# A nanobody against a CheA histidine kinase

The target is CheA, a signal transduction histidine kinase from the Patescibacteria group; the sequence here may cover just one domain. The binding site is mostly helical, with a short stretch of loop, and the binder is a 122-residue nanobody. All structures and binding outcomes here are computer predictions, not measurements.

Target sequence: MVKVDLSGYKNLYLQTAKEYLNKLSVSLDELSRDVSNKEALNNLHIASHSLKSQSQVMNYENVVEICLDIENVSSNALQGVIQLNNDAILNIQKEAGKLREMLKQVQHDN

Starting design: EVQLVESGGGLVQAGGSLRLFCAASGFTISGYVLAWLRQAPGKRREWVAMILTRGLWIYADSVKDRFTISRDNAKNTVSLQMNSLKPEDTAIYFCAAIKLLEDDINGFTIHWGQGTQVTVSS

In silico complex, binder last:
Amino acid sequence: MVKVDLSGYKNLYLQTAKEYLNKLSVSLDELSRDVSNKEALNNLHIASHSLKSQSQVMNYENVVEICLDIENVSSNALQGVIQLNNDAILNIQKEAGKLREMLKQVQHDN
Amino acid sequence: EVQLVESGGGLVQAGGSLRLFCAASGFTISGYVLAWLRQAPGKRREWVAMILTRGLWIYADSVKDRFTISRDNAKNTVSLQMNSLKPEDTAIYFCAAIKLLEDDINGFTIHWGQGTQVTVSS
């Protein structure tokens, strides 16, 4: 079976992943100012789910795992299992910062 | 049968400590987010702590720095170490296991325990 050149997929992945990471970051910033902002919470959920799904296709498991954590927090908050607070947002912002570094590493790998 | 069974509750003096345990049977906790919640008399159930699949933990403001959640996937258990207990920590404590559905962005499975009573006397 011939190996497919993934360089084209990697560039498309990076373009869309950066867009979802930006949406994720904006949503977290909005939540840091108002943890009860349901629109921001829903946007965080969608962005983390979407970045997770795209990263699964590329087998970037470290990105998938962080996105899954963010998706879990946002889903449980939307469903009323937990109530977000500033400490939770701060912890999730630190995890999101790791995603930015991971995407930089993907961009530099050949 | 899928079950979560809490234990370790009891009566303790203010300033004291307790360790709660939650044992899962009928399913494996790996892949689940685990949480502790509590319900005081006449109050709504509130979350206390959550531990994610990678081990990231999130605490309610009221218990931060006093409570520690941990998971042991090999023993199929989650625990809650409660230090510096206050009378306002008096409640029935429940564990929960939550897993997102892969085919439904809004879907999830949740399993609940039956609860264990914690009473903190002043």

Numbering runs sequentially along each chain and follows no antibody scheme. In the starting model, the binder's CDR3 meets target His45, Ile46 and His49 and the helix from Glu71 to Gln79. CDR2 lies across a surface that includes the target's acidic Glu65, Asp69 and Glu95, while framework residues reach the target loop around Ile82. Each candidate is built on and compared with the current lead, initially the starting design.

## The histidine patch and the central helix

The first candidate, I105H, changes a CDR3 isoleucine that rests against target His45, Ile46 and His49 and hydrogen-bonds to His45 through its backbone. In the prediction, I105H appears to compromise binding. The variant cannot be placed reliably, so its contacts are unknown. A flat, polar ring may be a poor substitute for a branched hydrocarbon here.

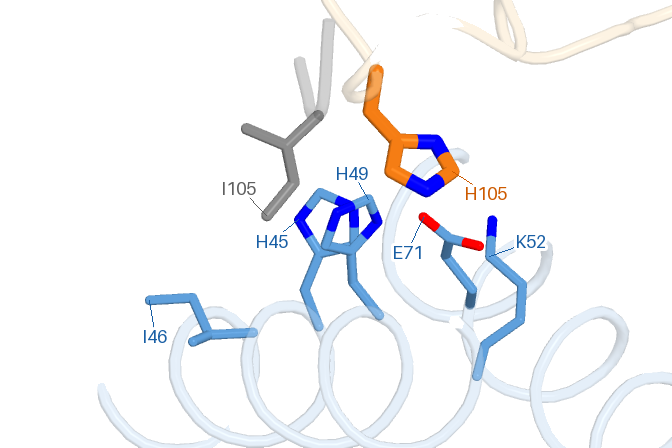
I105H overlaid on the earlier design's pose near target His45, Ile46 and His49, with the old side chain gray, the new one orange and target residues blue. In every panel, a dashed line is a polar contact in that particular model; the text goes by what most predictions agree on, which may be fewer bonds.

L52N alters a CDR2 leucine lying against target Asp69 and Val73. In terms of predicted binding, it makes the binder inferior to the current lead. No dependable pose emerges. Asparagine is close to leucine in size, so the likely cost is the loss of nonpolar contact with the valine.

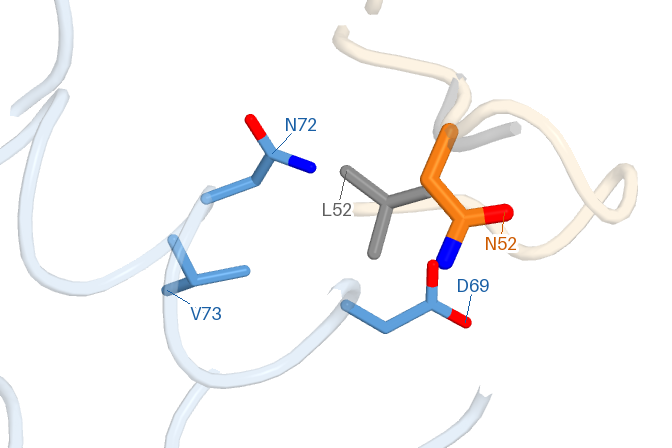
L52N overlaid on the earlier design's pose, beside target Asp69, Asn72 and Val73.

L100G removes the CDR3 side chain that touches target Glu71 and Asn72. Taken on its own, the change is predicted to disfavor binding. The modelled geometry is uncertain, but glycine plausibly leaves a gap and makes the loop more flexible.

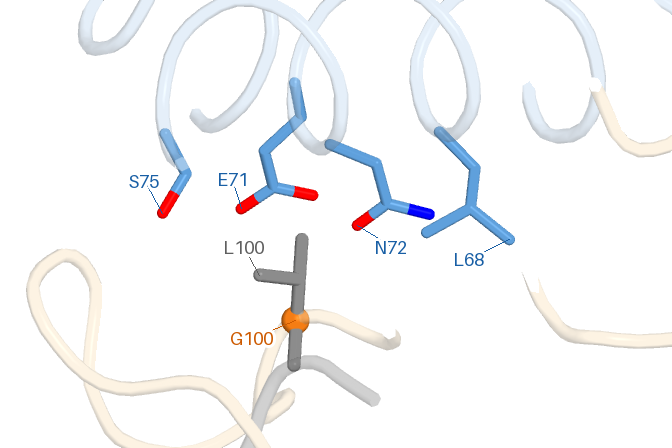
L100G with target Leu68, Glu71, Asn72 and Ser75.

L100N puts an amide in place of the same leucine, next to target Glu71 and Asn72. Carrying it, the binder forms a weaker computed interaction than the current lead. The model does not settle on a pose. These target residues are polar, yet their carbon atoms may be better served by a nonpolar neighbor.

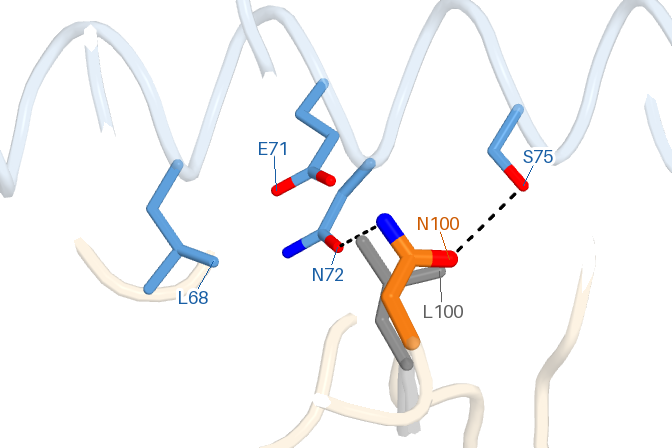
L100N beside target Leu68, Glu71, Asn72 and Ser75.

I105Q replaces the isoleucine on target His45, Ile46 and His49 with glutamine. Of the two, the current lead and this variant, the better predicted binder is the current lead. New contacts cannot be assigned with confidence; a flexible, polar chain probably covers the patch less well.

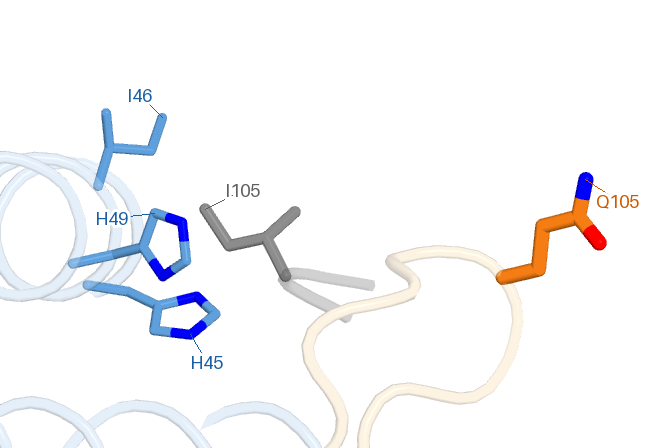
I105Q overlaid on the earlier design's pose, with target His45, Ile46 and His49.

I105L exchanges that isoleucine for its isomer, at the same patch of target His45, Ile46 and His49. Against the current lead, the computed result is worse, with no trustworthy pose. Because leucine keeps the size and nonpolar character, the three changes tried here together suggest that isoleucine's shape, branched next to the backbone, matters.

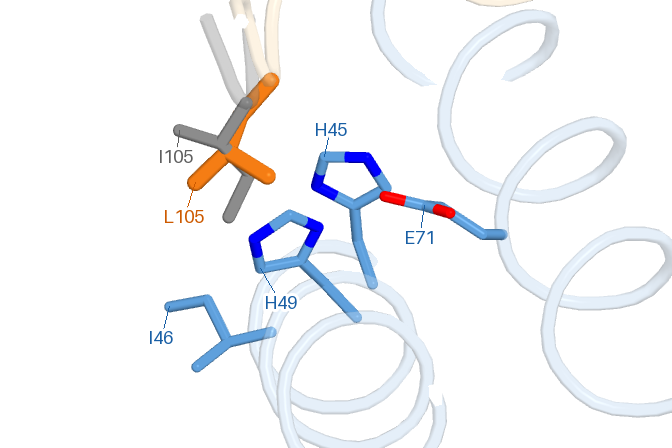
I105L near target His45, Ile46, His49 and Glu71.

L100Y brings an aromatic ring to the place where leucine meets target Glu71 and Asn72. According to the model, it appears to compromise binding. Where the ring would sit is unclear. With glycine and asparagine also behind, the position seems to suit a medium-sized aliphatic side chain.

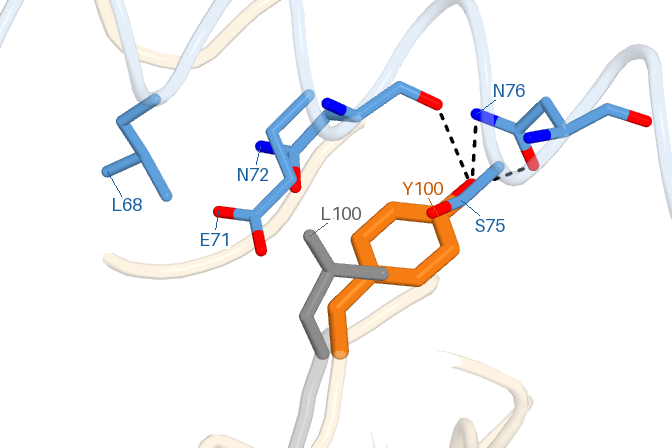
L100Y with target Leu68, Glu71, Asn72, Ser75 and Asn76.

M50Y changes a CDR2 methionine that contacts target Asn76 and Ile82. For binding the target, the variant is expected to be inferior to the current lead. Its placement is unresolved, but a rigid ring may not fit where methionine can bend between helix and loop.

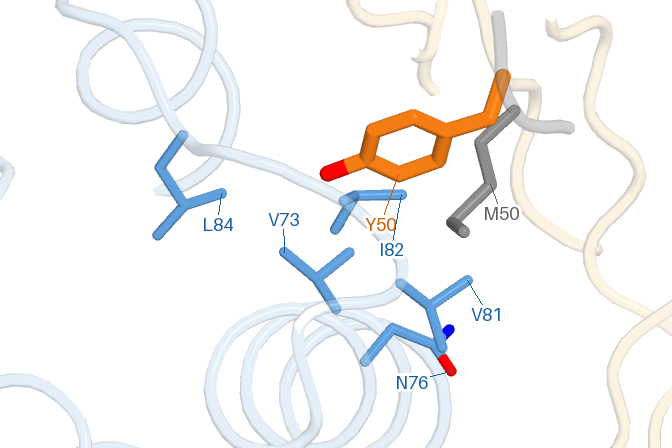
M50Y among target Val73, Asn76, Val81, Ile82 and Leu84.

## The CDR3 rim and the CDR2 face

N106Y replaces a CDR3 asparagine that only grazes target His45 and Gln79. By itself, this change is predicted to favor binding by a large margin, and the candidate becomes the current lead. Binder Tyr106 hydrogen-bonds to target Asn42 and lies against His45, while binder Arg54 loses its contact with target Ile66. Tyrosine probably spans a gap that asparagine cannot, offering both a broad ring for packing and a polar tip.

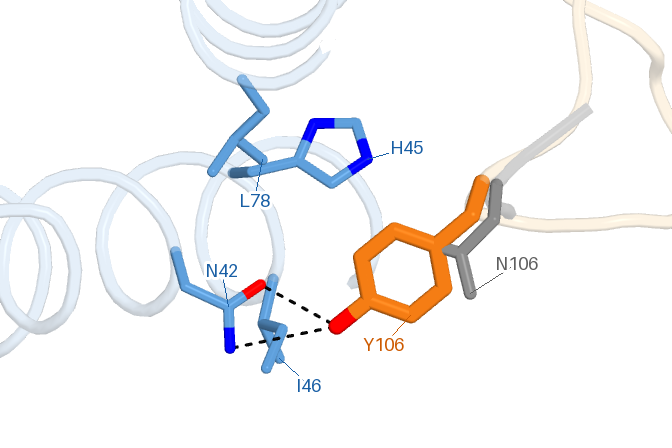
N106Y with target Asn42, His45, Ile46 and Leu78.

With N106Y carried forward, I58W enlarges a CDR2 residue that touches target Val73 and Ala88. The modelled interaction is far weaker than that of the current lead. There is no reliable structure to inspect, though tryptophan may simply be too bulky for the space beside these small nonpolar residues.

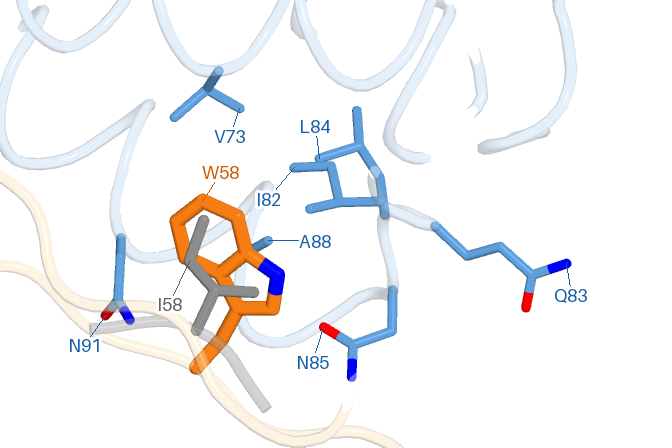
I58W near target Val73, Ile82, Asn85, Ala88 and Asn91.

R54K alters the CDR2 arginine that, in the current lead, rests on target Glu65 and Asp69 and forms salt bridges with Asp69 and Glu95. Of the two designs, the current lead is by far the better predicted binder. The variant's pose is uncertain. Lysine keeps the charge, so arginine's longer reach and broad guanidinium group, able to engage several carboxylates, are probably what count.

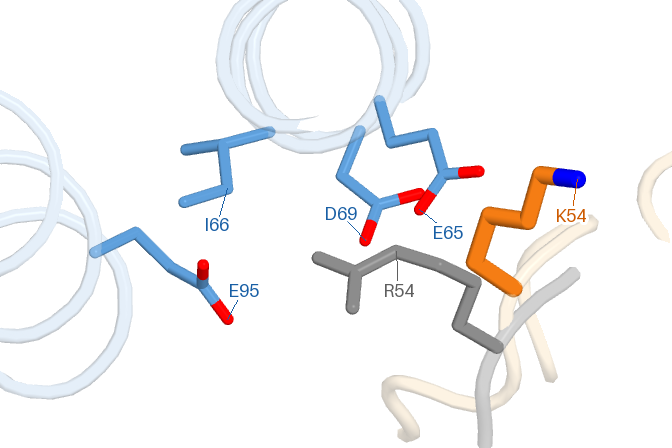
R54K with target Glu65, Ile66, Asp69 and Glu95.

F108I swaps the CDR3 phenylalanine against target Gln79 for isoleucine. Compared with the current lead, predicted binding is better, making N106Y+F108I the new lead. Binder Ile108 keeps the Gln79 contact, binder Tyr106 now reaches target Leu78, and binder Ile98 regains its starting contact with target Asn76. The smaller side chain may let the surrounding loop settle closer to the helix.

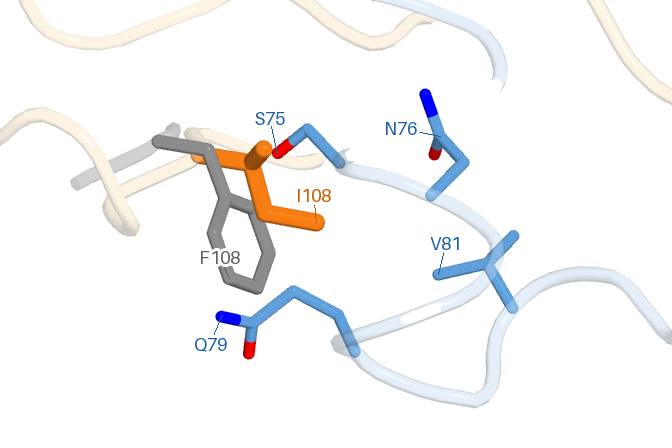
F108I beside target Ser75, Asn76, Gln79 and Val81.

## Around target Asn85 and Asn42

Y59N changes a CDR2 tyrosine whose backbone hydrogen-bonds to target Asn85. In the calculation, it appears to compromise binding severely. The backbone bond survives, while binder Lys64 stops packing against target Asp87. That small difference does not readily explain so large a drop; the tyrosine may help support the neighboring part of the binder.

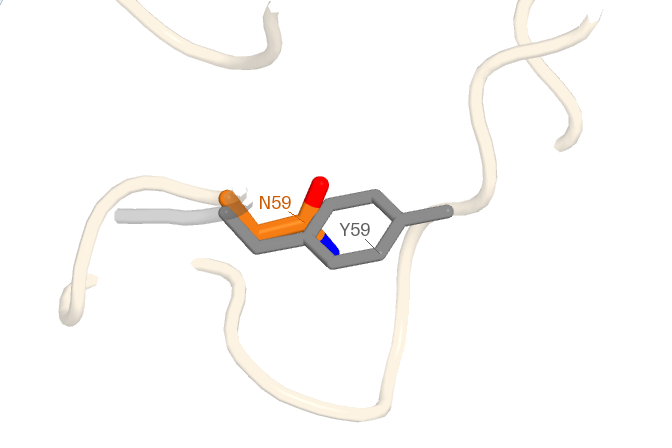
Y59N, with no target residue close enough to be drawn.

Y106F removes the hydroxyl from binder Tyr106, which hydrogen-bonds to target Asn42, lies against Asn42, His45 and Leu78, and makes a backbone hydrogen bond to Gln79. In predicted binding, the variant is far inferior to the current lead. The model gives no firm pose. Since only the hydroxyl differs, its likely bond to Asn42 seems central to what tyrosine contributes.

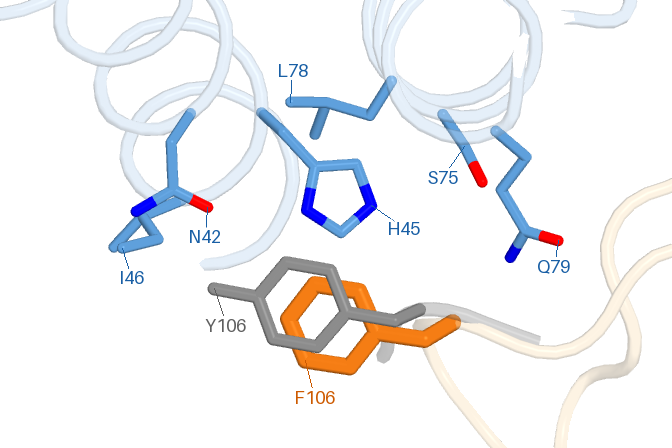
Y106F with target Asn42, His45, Ile46, Ser75, Leu78 and Gln79.

Y106R puts arginine in place of the same tyrosine, among target Asn42, His45, Leu78 and Gln79. Taken alone, it is predicted to disfavor binding strongly, and its contacts remain undetermined. Arginine can donate hydrogen bonds, but it is flexible and charged. The results for asparagine, phenylalanine and arginine suggest that the site prefers a ring and a hydroxyl together.

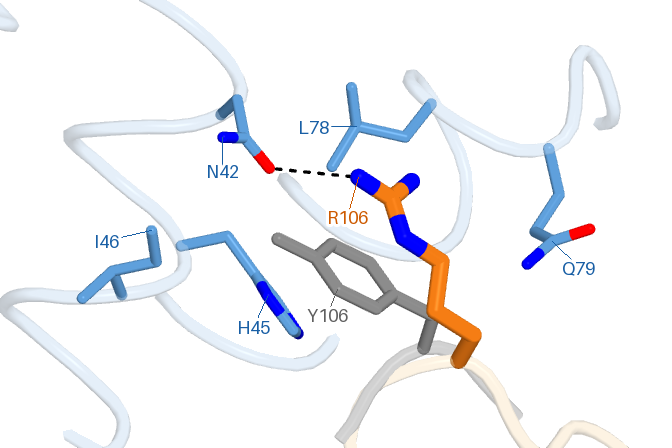
Y106R near target Asn42, His45, Ile46, Leu78 and Gln79.

## The acidic patch

L52K places a positive charge where the binder's leucine touches target Asp69 and Val73. Carrying it, the binder has a far weaker computed interaction than the current lead. A salt bridge to Asp69 is conceivable, but no credible pose supports one. As with L52N, the loss of leucine's nonpolar fit against Val73 is a likely cause.

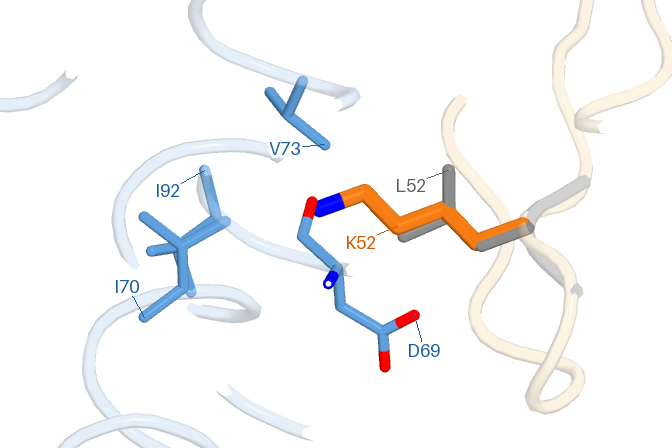
L52K overlaid on the earlier design's pose, with target Asp69, Ile70, Val73 and Ile92.

R54K comes up again, now on N106Y+F108I, where the arginine lies against target Glu65 and forms salt bridges with Glu65, Asp69 and Glu95. Between this variant and the current lead, the prediction favors the lead by a wide margin. The variant again cannot be positioned reliably. The same result in both backgrounds supports the inference that charge alone is not enough here.

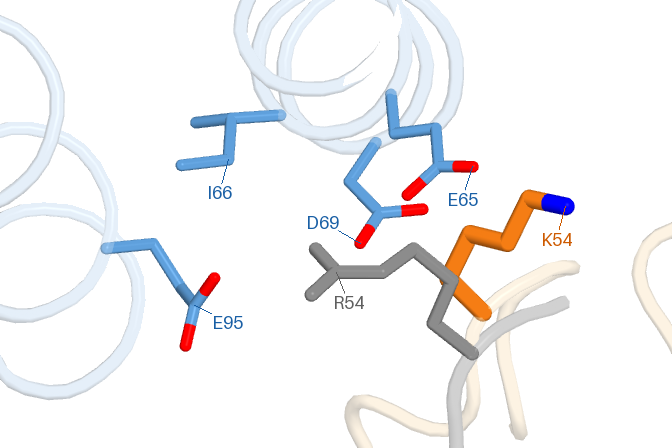
R54K in the N106Y+F108I background, beside target Glu65, Ile66, Asp69 and Glu95.

## The target loop and the adjoining helix end

Y59R substitutes arginine for the tyrosine whose backbone bonds to target Asn85. Relative to the current lead, computed binding is better, and N106Y+F108I+Y59R becomes the lead. The backbone bond persists, binder Trp47 regains contact with target Gln83, and binder Ile58 loses contact with target Val73. These shifts do not clearly explain the gain. Tyrosine and arginine are both much longer than asparagine, so an indirect effect of side-chain size is possible.

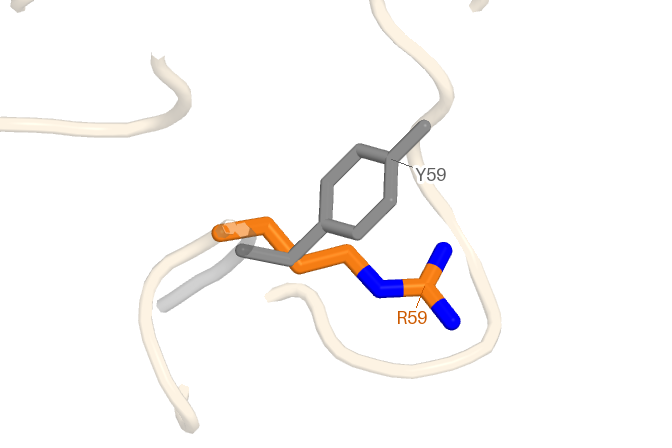
Y59R, with no target residue near enough to appear.

I108N makes the CDR3 residue resting on target Gln79 polar. By the model's account, it appears to compromise binding greatly. Binder Asn108 only brushes target Asn76 and Gln79, and binder Trp57 loses a backbone hydrogen bond to target Asn91, although binder Leu56 and Ile58 pick up contacts with target Glu95 and Val73, respectively. Position 108 probably needs nonpolar packing, which isoleucine supplies more compactly than phenylalanine.

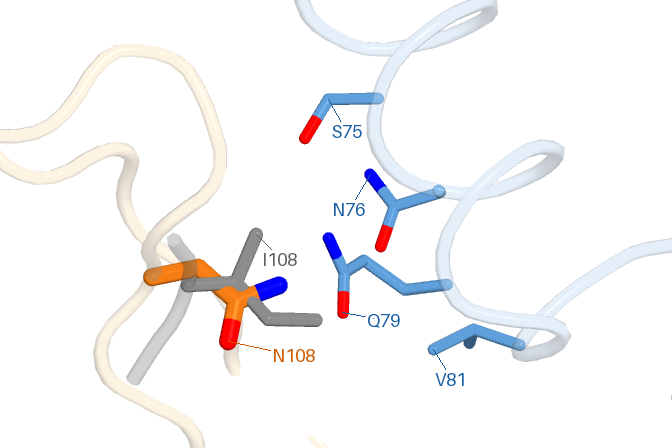
I108N with target Ser75, Asn76, Gln79 and Val81.

## The whole interface

The best design of the series is N106Y+F108I+Y59R. It is predicted to bind far better than the starting design, and its interface is modelled with confidence.

Final design: EVQLVESGGGLVQAGGSLRLFCAASGFTISGYVLAWLRQAPGKRREWVAMILTRGLWIRADSVKDRFTISRDNAKNTVSLQMNSLKPEDTAIYFCAAIKLLEDDIYGITIHWGQGTQVTVSS

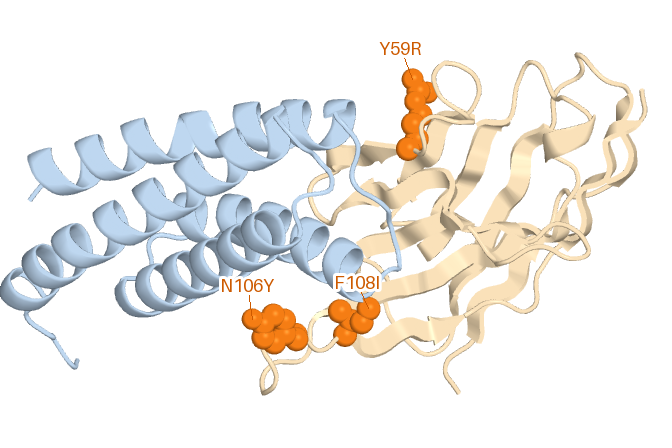
The whole final complex, with the target pale blue, the binder pale orange and the side chains of N106Y+F108I+Y59R as orange spheres.

In the binder's CDR3, the predictions favor tyrosine at 106, with its ring against target His45 and Leu78 and a hydrogen bond to Asn42. Around it they favor aliphatic side chains of particular shapes: isoleucine at 105 for target His45, Ile46 and His49, leucine at 100 for target Glu71 and Asn72, and isoleucine at 108 for target Gln79.

In CDR2, they favor arginine at 54 facing the target's acidic patch, with binder Met50, Leu52 and Ile58 covering target Ile82, Val73 and Ala88, respectively. Binder position 59 touches the target through its backbone, yet its side chain matters, with arginine ahead of tyrosine and asparagine far behind.

The predictions argue against large aromatics at binder positions 50, 58 and 100, polar or charged replacements at 52, 100, 105 and 108, and glycine at 100. Even conservative changes call for care on this surface, since I105L, R54K and Y106F each keep most of the original chemistry and still lower predicted binding.